# Substitutions in a minibinder against a DUF3151 domain-containing protein

The target is a bacterial DUF3151 domain-containing protein.

Target sequence: MSEVTFNKGKIPETRLPNEDPSFEQKMKDLRDNESDDRHSMLLSLASKNPESIAIWCVLGLSSTDRMESYAYFRVAYHRGLDSLRKNGWRGSGFVRWEHESNRYFLFALNQLAVISREIGDYAEAERCSLFLRQLEPNWDQLQIDSL

Starting binder sequence: MSRRELERWVAETRRAARRDRSLYGAALALLIVLFVRRLGRAGLPDELIREAIRALSRADADPAAYPRLLDEVERRLARYERELRA

Folding the sequences together gives this model.
Amino acid sequence: MSEVTFNKGKIPETRLPNEDPSFEQKMKDLRDNESDDRHSMLLSLASKNPESIAIWCVLGLSSTDRMESYAYFRVAYHRGLDSLRKNGWRGSGFVRWEHESNRYFLFALNQLAVISREIGDYAEAERCSLFLRQLEPNWDQLQIDSL
Amino acid sequence: MSRRELERWVAETRRAARRDRSLYGAALALLIVLFVRRLGRAGLPDELIREAIRALSRADADPAAYPRLLDEVERRLARYERELRA
């Protein structure tokens, strides 16, 4: 259960719910699978768990086509926004990387900025980049490049 | 996941999205994936993929337009597929 906390002189923070531990373990086992059918197995897992932010982010990471990856990261981002709103986020406040439950969403948002720039959608790249830093002001200092 | 399983999932997700706007992004992304799998990446023009991807970002700005955008992307992809087979 997530809670928006208002403290005197502080910006509200929102935490996304944790993934189900058994589902997260299954997903991690599939990521480490070296077989040729890994991607197909990840897609099958996503089809059974379409609400998961994590599975869509993992699909983005595992895809070799940057356009396919972008589509998966976009889904993870949308699922994350919906989950944020369900958990009290009203369009402002922090969503911090230090909380593991937030990491798939923040990573997907960063990837949208990166890939948008690669395809020449500079307005969207800027929007995603600014939004990410609104949510996690310390983003640049964290030097995140993988999950 | 086989191509037929993906086709079924795309159809199911599109139907569900009419009742649950949180699924619009998933519906569009899966549609793109389906056509990439049908045609191969080399068989699907970069411009068509980029336009479909931009539709995803426009859905963030105007969720009410999303059903129309989804239909438009599908029609363009399907038309291109038919032209390749001709």
């Amino acid at each position: 259960m997530s809670e928006v906390t208002f403290n005197k002189g502080k910006i509200p923070e929102t935490r996304l719910p944790n993934e189900d531990p058994s589902f997260e373990q299954k997903m991690k086992d599939l990521r480490d699978n070296e077989s040729d059918d890994r991607h197909s197995m990840l897609l099958s897992l996503a089809s059974k768990n379409p609400e998961s932010i994590a599975i869509w982010c993992v699909l983005g990471l595992s895809s070799t086509d940057r356009m396919e990856s972008y589509a998966y990261f976009r889904v993870a981002y949308h699922r994350g926004l919906d989950s944020l709103r369900k958990n009290g986020w009203r369009g402002s406040g922090f969503v911090r990387w230090e909380h593991e439950s937030n990491r798939y969403f923040l990573f997907a948002l960063n990837q949208l900025a990166v890939i948008s720039r690669e395809i020449g959608d500079y307005a969207e790249a800027e929007r995603c980049s600014l939004f990410l830093r609104q949510l996690e002001p310390n983003w640049d200092q964290l030097q995140i490049d993988s999950l | 996941m086989s191509r037929r399983e993906l086709e079924r999932w795309v159809a199911e997700t599109r139907r569900a999205a009419r009742r649950d706007r949180s699924l619009y992004g998933a519906a569009l992304a899966l549609l793109i994936v389906l056509f990439v799998r049908r045609l191969g990446r080399a068989g699907l023009p970069d411009e068509l993929i980029r336009e479909a991807i931009r539709a995803l970002s426009r859905a963030d700005a105007d969720p009410a337009a999303y059903p129309r955008l989804l239909d438009e992307v599908e029609r363009r992809l399907a038309r291109y597929e038919r032209e390749l087979r001709a």

All structures and effects on binding described here come from a structure prediction model, and none has been measured in the laboratory.

## Positions across the helices and a connecting loop

The first variant carries Ser22Asn in helix 2 of the binder, where serine only grazes target Arg79 and Asp82. Predicted affinity is much lower than for the starting design, which remains the parent sequence. The variant cannot be placed reliably on the target, and the faint contacts of serine do not explain so large an effect.

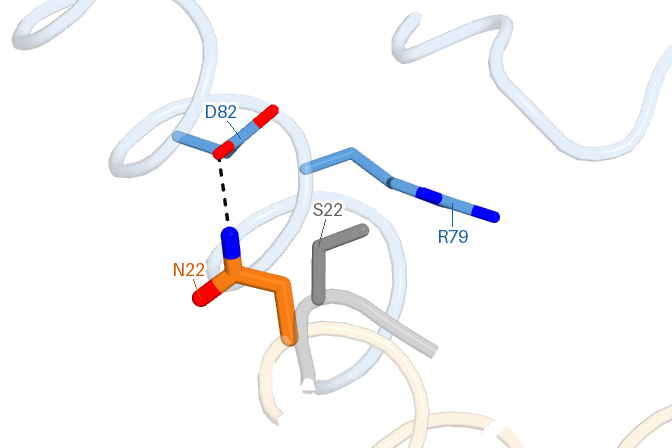
Ser22Asn near target Arg79 and Asp82, with the old side chain in gray, the new one in orange and target residues in blue. The close-ups each come from a single predicted structure, whose polar contacts are dashed; the text goes by what most predictions agree on, which may be fewer bonds.

Ile53Tyr replaces a helix 3 residue that rests against target Met67, Tyr70 and Ile119. The substitution is predicted to impair binding. No dependable model of the complex results, but the long, rigid tyrosine is plausibly too bulky for the space among these side chains.

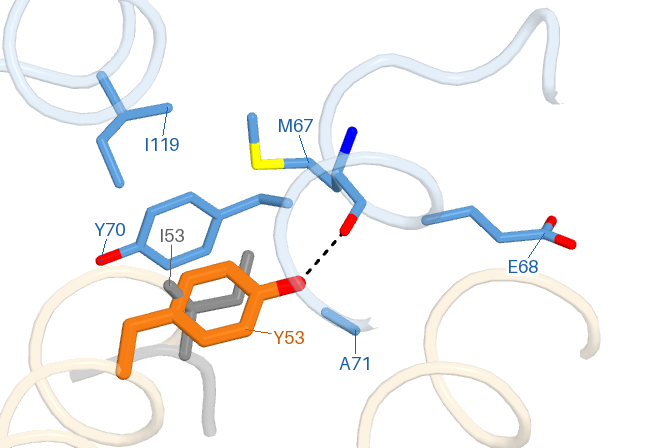
Ile53Tyr among target Met67, Tyr70, Ala71 and Ile119.

The next variant combines Ile53Tyr with Arg41Asn, at a binder loop residue that forms a salt bridge with target Asp65. The pair is strongly disfavored by the calculation, and its binding geometry is uncertain. Because it fares worse than Ile53Tyr alone, removing the positive charge at position 41 probably adds a cost.

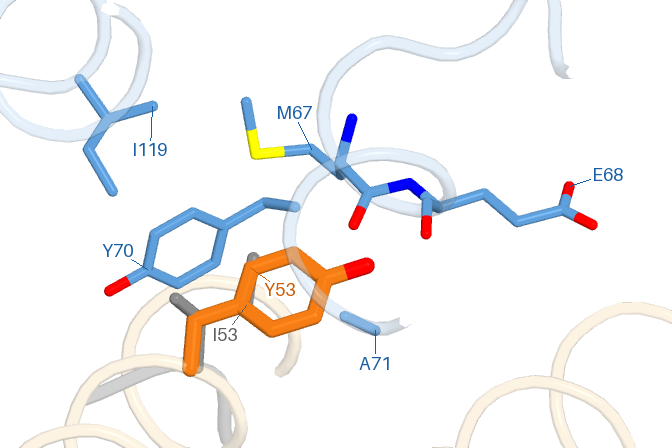
Ile53Tyr in the double variant, overlaid on the parent's pose near target Met67, Tyr70 and Ile119.

In helix 1, Trp9Asn exchanges an indole ring that lies against target Ala46, Ser47 and Trp56 for a small amide. This variant is expected to be a much weaker binder. Its position on the target is unresolved. One possible reason is that the amide finds no hydrogen-bond partners in largely nonpolar surroundings.

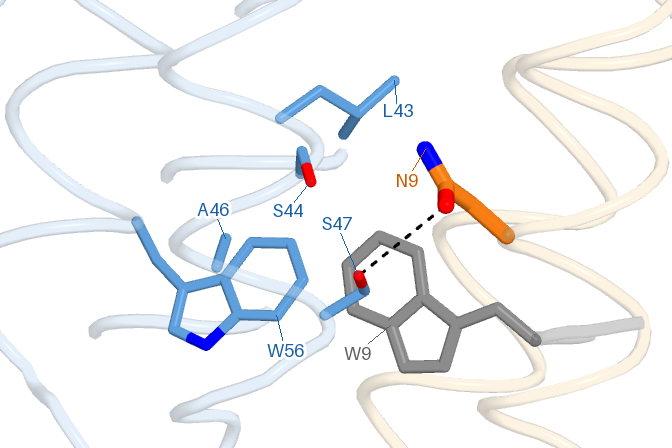
Trp9Asn beside target Leu43, Ala46, Ser47 and Trp56.

Arg41Phe puts an aromatic ring in place of the loop arginine that pairs with target Asp65. Predicted affinity falls sharply, and no trustworthy complex emerges. Neither phenylalanine nor asparagine can form a salt bridge, so both results are consistent with a preference for positive charge here.

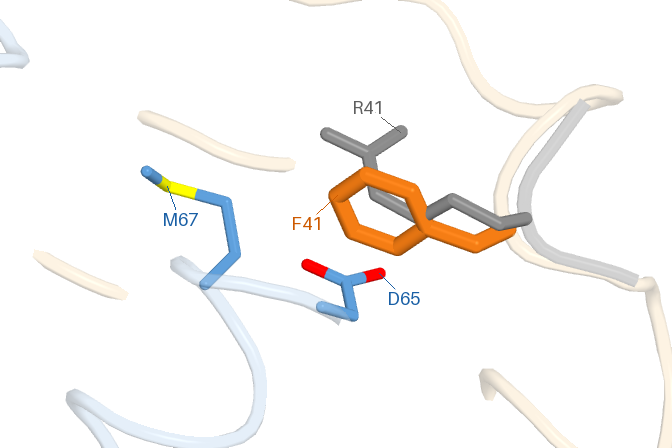
Arg41Phe overlaid on the parent's pose, with target Asp65 and Met67.

Val10Ile adds one carbon to a helix 1 residue that has no persistent contact with the target. The calculation strongly disfavors it and leaves the binding mode undefined. Interface contacts offer no explanation, although the larger side chain might disturb packing within the binder.

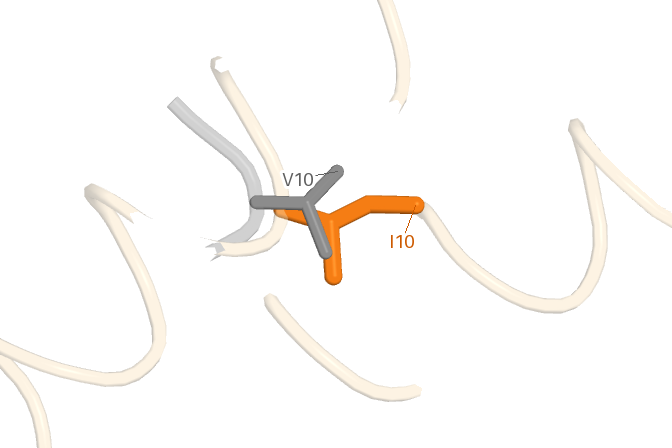
Val10Ile, with no target residue near enough to be drawn.

Trp9Thr again replaces the tryptophan facing target Ala46, Ser47 and Trp56. It is predicted to impair binding severely, and the new contacts cannot be assigned. Threonine and asparagine are both polar and relatively poor helix formers, so the cost may lie in what is introduced at this position.

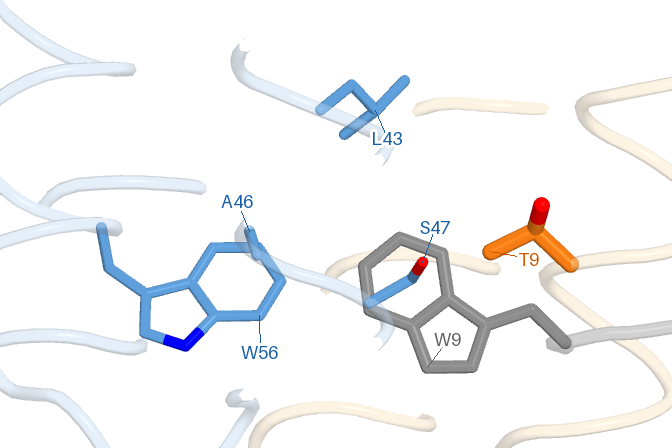
Trp9Thr beside target Leu43, Ala46, Ser47 and Trp56.

Ser57Arg lengthens a helix 3 side chain that touches target Glu124 and gives it a positive charge. Predicted affinity is far lower, so the starting design is still the parent sequence. The model finds no convincing arrangement for this variant. Arginine could in principle pair with the glutamate, but it may be crowded here or repelled by nearby target Arg74.

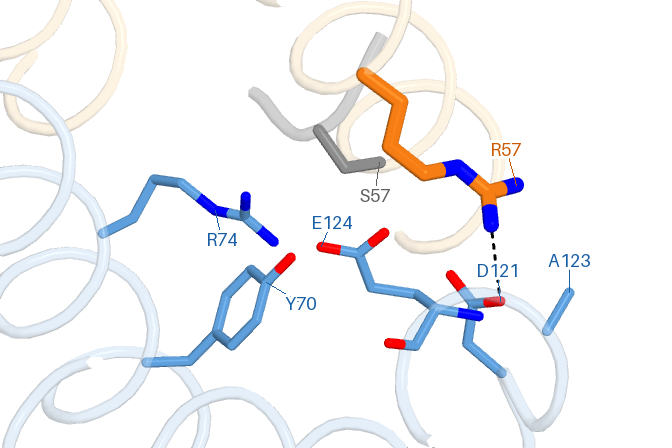
Ser57Arg near target Tyr70, Arg74, Asp121 and Glu124.

## The helix 2 face

Gly25Pro alters a residue early in helix 2 that makes only marginal contact with target Val75. The substitution is predicted to improve binding and becomes part of the parent sequence. Proline sits against target His78, and neighboring binder Ala26 gains contact with target Val75. Proline is often tolerated near the start of a helix, where its ring may both stiffen the backbone and supply nonpolar surface that glycine lacks.

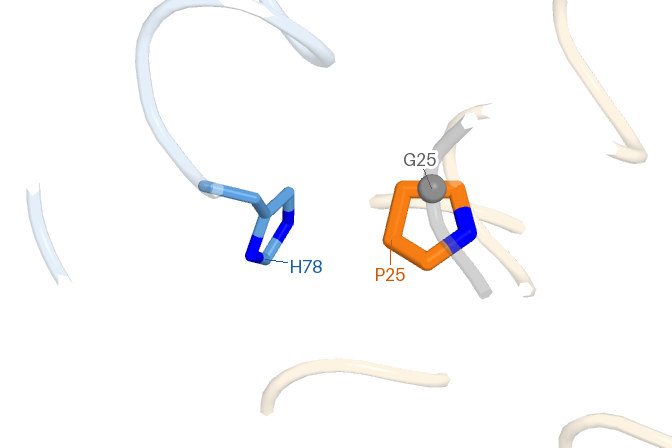
Gly25Pro beside target His78.

Farther along this helix, Arg37Tyr replaces an arginine that hydrogen-bonds to target His39 and forms a salt bridge with target Glu68. A much weaker binder is expected, and the parent sequence keeps Arg37. The modelled complex is too uncertain to interpret, but a neutral, rigid tyrosine probably cannot reproduce the interactions of the flexible, charged arginine.

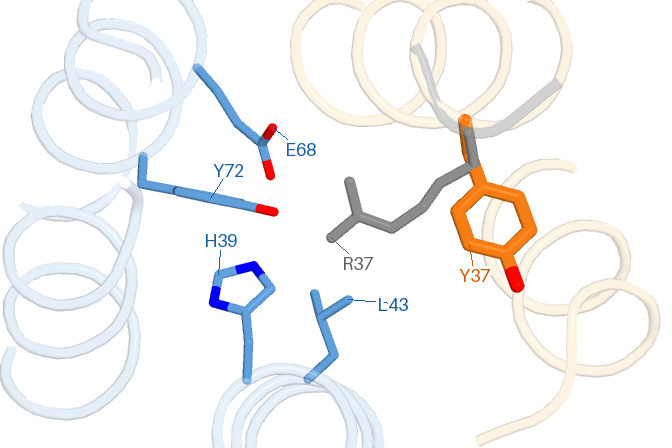
Arg37Tyr overlaid on the parent's pose, with target His39, Leu43, Glu68 and Tyr72.

## Nonpolar side chains on helices 3 and 1

Leu56Phe introduces an aromatic ring in helix 3, where the leucine of the current parent sequence leans on target Arg74. Predicted affinity is much higher, and the substitution is carried forward. Phenylalanine contacts target Tyr70 and Ala71 as well as Arg74. Meanwhile, binder Ser57 loses contact with target Glu124, and binder Asp60 loses its hydrogen bond to target His78. The broad, flat ring probably fits between the tyrosine and arginine well enough to outweigh those losses.

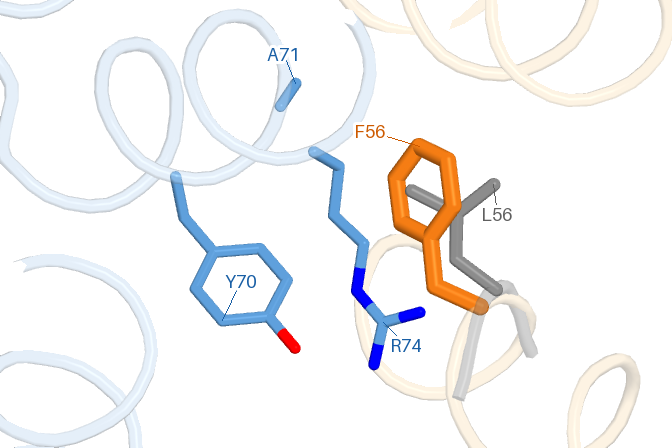
Leu56Phe with target Tyr70, Ala71 and Arg74.

Ile53Thr places a smaller, more polar residue where isoleucine now touches target Met67 and Tyr70. Predicted affinity is essentially unchanged, and Ile53 stays. Threonine keeps those neighbors and also meets target Ile119. Binder Arg54 gains a salt bridge with target Asp121, and binder Ser57 a hydrogen bond to target Glu124, while binder Arg41 and Phe56 lose packing against target Asp65 and Ala71, respectively. These changes may offset one another. Taken with the tyrosine result, this suggests that compact shape matters more here than strict hydrophobicity.

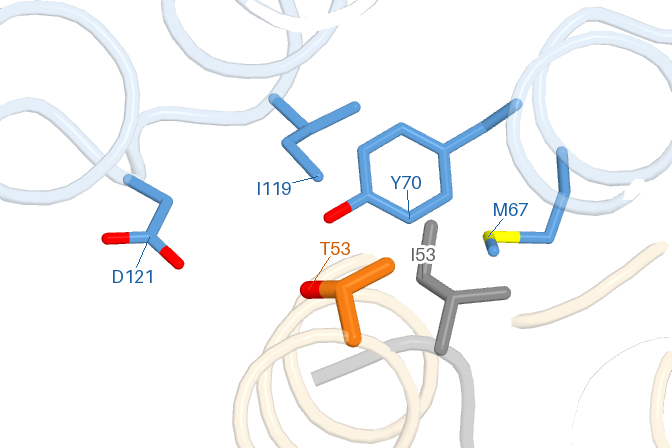
Ile53Thr among target Met67, Tyr70, Ile119 and Asp121.

Trp9Ala removes the ring that, in this parent sequence, covers target Leu43, Ala46, Ser47 and Trp56. The calculation shows no clear preference, and Trp9 is retained. Alanine only brushes target Ser47, but binder Leu23 now reaches target Pro50 and Glu51, and binder Ser22 meets target Asp82. Binder Ala26, Ala29 and Ile53 each give up some packing. The large ring thus appears dispensable in this background. Alanine may do better than asparagine or threonine because it is nonpolar and favors helices, although those substitutions are made in an earlier parent sequence.

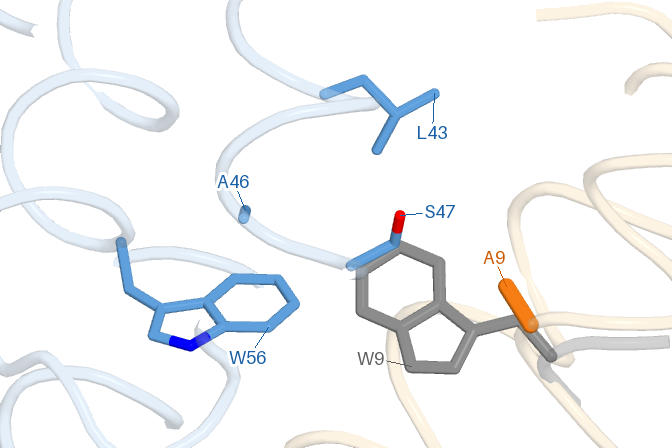
Trp9Ala beside target Leu43, Ala46, Ser47 and Trp56.

## Along helix 3

Asp46Arg and Ile49Gln together change binder residues that both touch target Met67. The combination is favored by the calculation, and both substitutions enter the parent sequence. Arg46 lies against target Ile119, while Gln49 spans Met67 and Ile119. Binder Ile32 and Val36 gain contact with target Met67 and Asp65, respectively, and binder Arg50 hydrogen-bonds to the backbone of target Ile119. Binder Arg41 and Phe56 lose packing against target Asp65 and Ala71. The longer side chains may extend the interface toward Ile119, but this variant cannot apportion the credit.

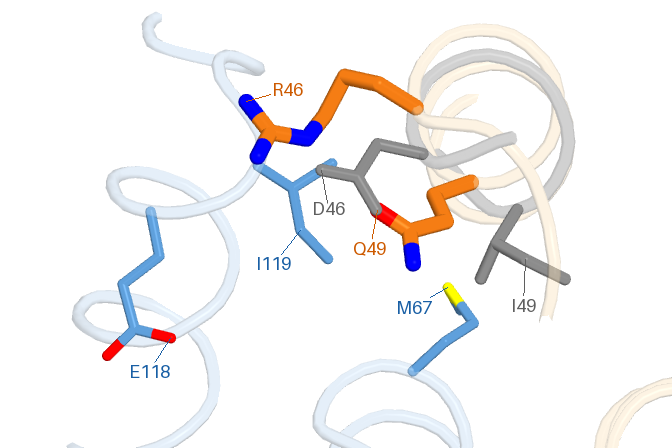
Asp46Arg and Ile49Gln near target Met67, Glu118 and Ile119, with the previous binder overlaid on the new pose.

Arg50Glu is next paired with Ser57Thr. Binder Arg50 contacts target Ile119 and Gly120 and hydrogen-bonds to the Ile119 backbone, whereas Ser57 lies just within reach of target Arg74 and Glu124. The pair is predicted to impair binding greatly and is not kept. Glu50 scarcely reaches Ile119, and Thr57 has no stable partner. Binder Ala52 and Ile53 lose contact with target Met67 and Glu124, and binder Asp60 loses a salt bridge with target Arg127. Glutamate cannot donate a hydrogen bond as arginine does, which is a plausible cause, though threonine may contribute too.

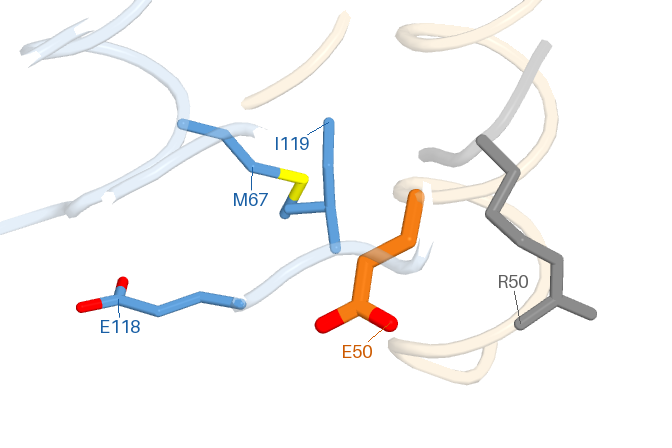
Arg50Glu near target Met67, Glu118 and Ile119, with the previous binder overlaid on the new pose.

Gln49Ile restores the original residue where glutamine bridges target Met67 and Ile119, leaving Arg46 in place. Predicted affinity is lower, so Gln49 remains. Isoleucine touches only Met67, and binder Arg50, Ala52 and Ile53 lose some packing, although binder Arg54 gains a salt bridge with target Asp121. This reversal isolates a contribution from glutamine, probably through its longer reach.

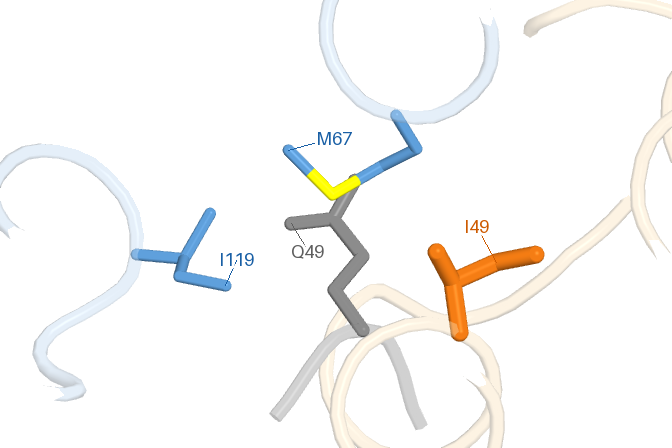
Gln49Ile with target Met67 and Ile119.

## Surfaces around target Arg74 and Trp56

Phe56Leu returns leucine to the site where phenylalanine lies against target Tyr70 and Arg74. The variant is expected to be a far weaker binder, and Phe56 is kept. Leucine touches the same residues and even adds a backbone hydrogen bond to Arg74, so the contacts alone do not account for the drop. The exchange favors phenylalanine in both directions, which suggests that the ring fits this surface more closely.

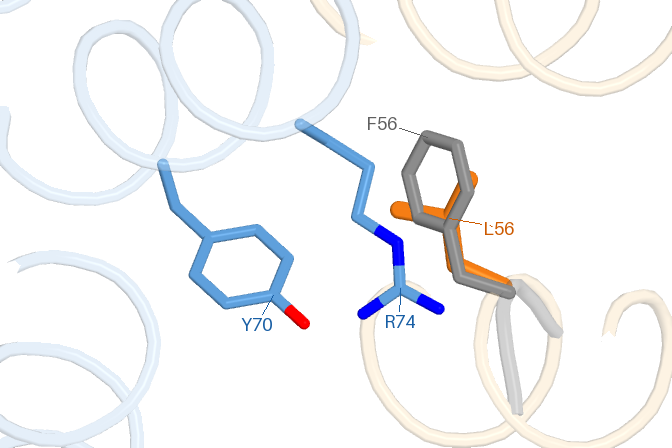
Phe56Leu with target Tyr70 and Arg74.

Leu30Val shortens a helix 2 residue in contact with target Trp56, and the accompanying Arg54Glu reverses a helix 3 charge at the fringe of target Asp121. The calculation strongly disfavors this variant, and the parent sequence is unchanged. No reliable bound structure is obtained. Valine may fall short of the tryptophan, or glutamate may be repelled by the aspartate, but the effects cannot be separated.

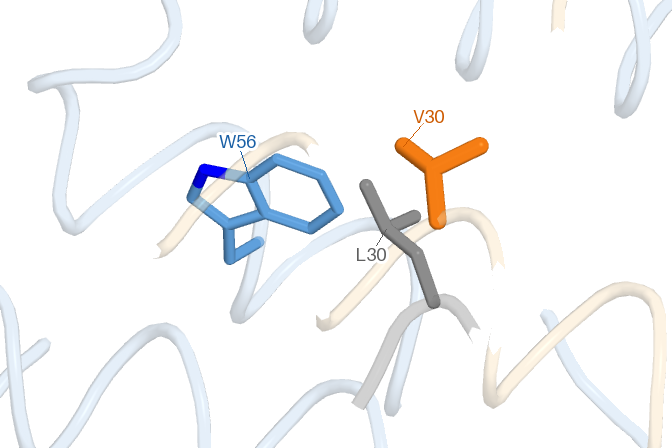
Leu30Val beside target Trp56.

Asp60Pro replaces a helix 3 aspartate that forms salt bridges with target Arg74 and Arg127 while lying near the like-charged target Glu124. Predicted affinity is much lower, and Asp60 stays. Proline makes no lasting contact, and the binder shifts on the target. Binder Ala26 moves from target Val75 to Trp56, while binder Ile32 and Val36 part from target Met67 and Asp65. Loss of the salt bridges and distortion of the helix are both likely contributors.

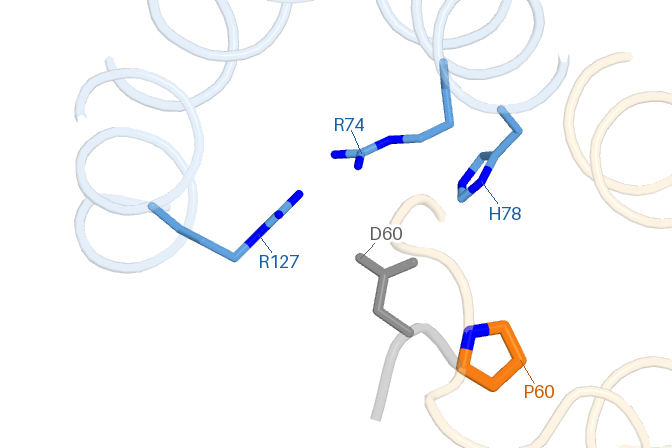
Asp60Pro near target Arg74, His78 and Arg127.

## The interface as a whole

The best design carries Gly25Pro, Asp46Arg, Ile49Gln and Leu56Phe. Its predicted affinity is much higher than that of the starting design, and its interface is modelled with confidence.

Final binder sequence: MSRRELERWVAETRRAARRDRSLYPAALALLIVLFVRRLGRAGLPRELQREAIRAFSRADADPAAYPRLLDEVERRLARYERELRA

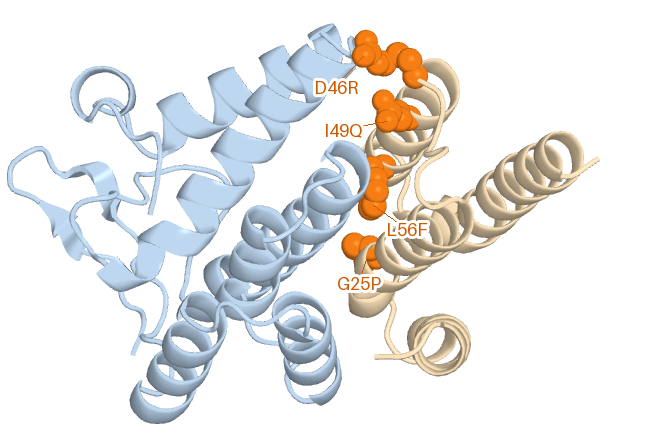
The final complex, with the target in pale blue, the binder in pale orange and side chains that differ from the start as orange spheres.

The predictions favor a binder whose helices 2 and 3 cover the target helix running from Met67 to His78 and extend to target Ile119. The clearest gain comes from phenylalanine at binder position 56, against target Tyr70 and Arg74. Proline is preferred to glycine at position 25, and glutamine to isoleucine at 49, alongside an Arg46 whose own contribution is not established. Position 53 suits a compact, branched side chain, and position 9 accepts tryptophan or alanine.

Around this core, the calculation favors keeping complementary charges: binder Arg37 for target Glu68, binder Arg41 near target Asp65, and binder Asp60 for target Arg74 and Arg127. Binder Arg50 and Leu30 also appear worth keeping, though that evidence comes only from paired substitutions. The predictions argue against asparagine or threonine at binder position 9, bulky residues at 53 and 57, and proline at 60. They also disfavor Val10Ile and Ser22Asn, so a position with little target contact cannot be assumed to tolerate even a modest change.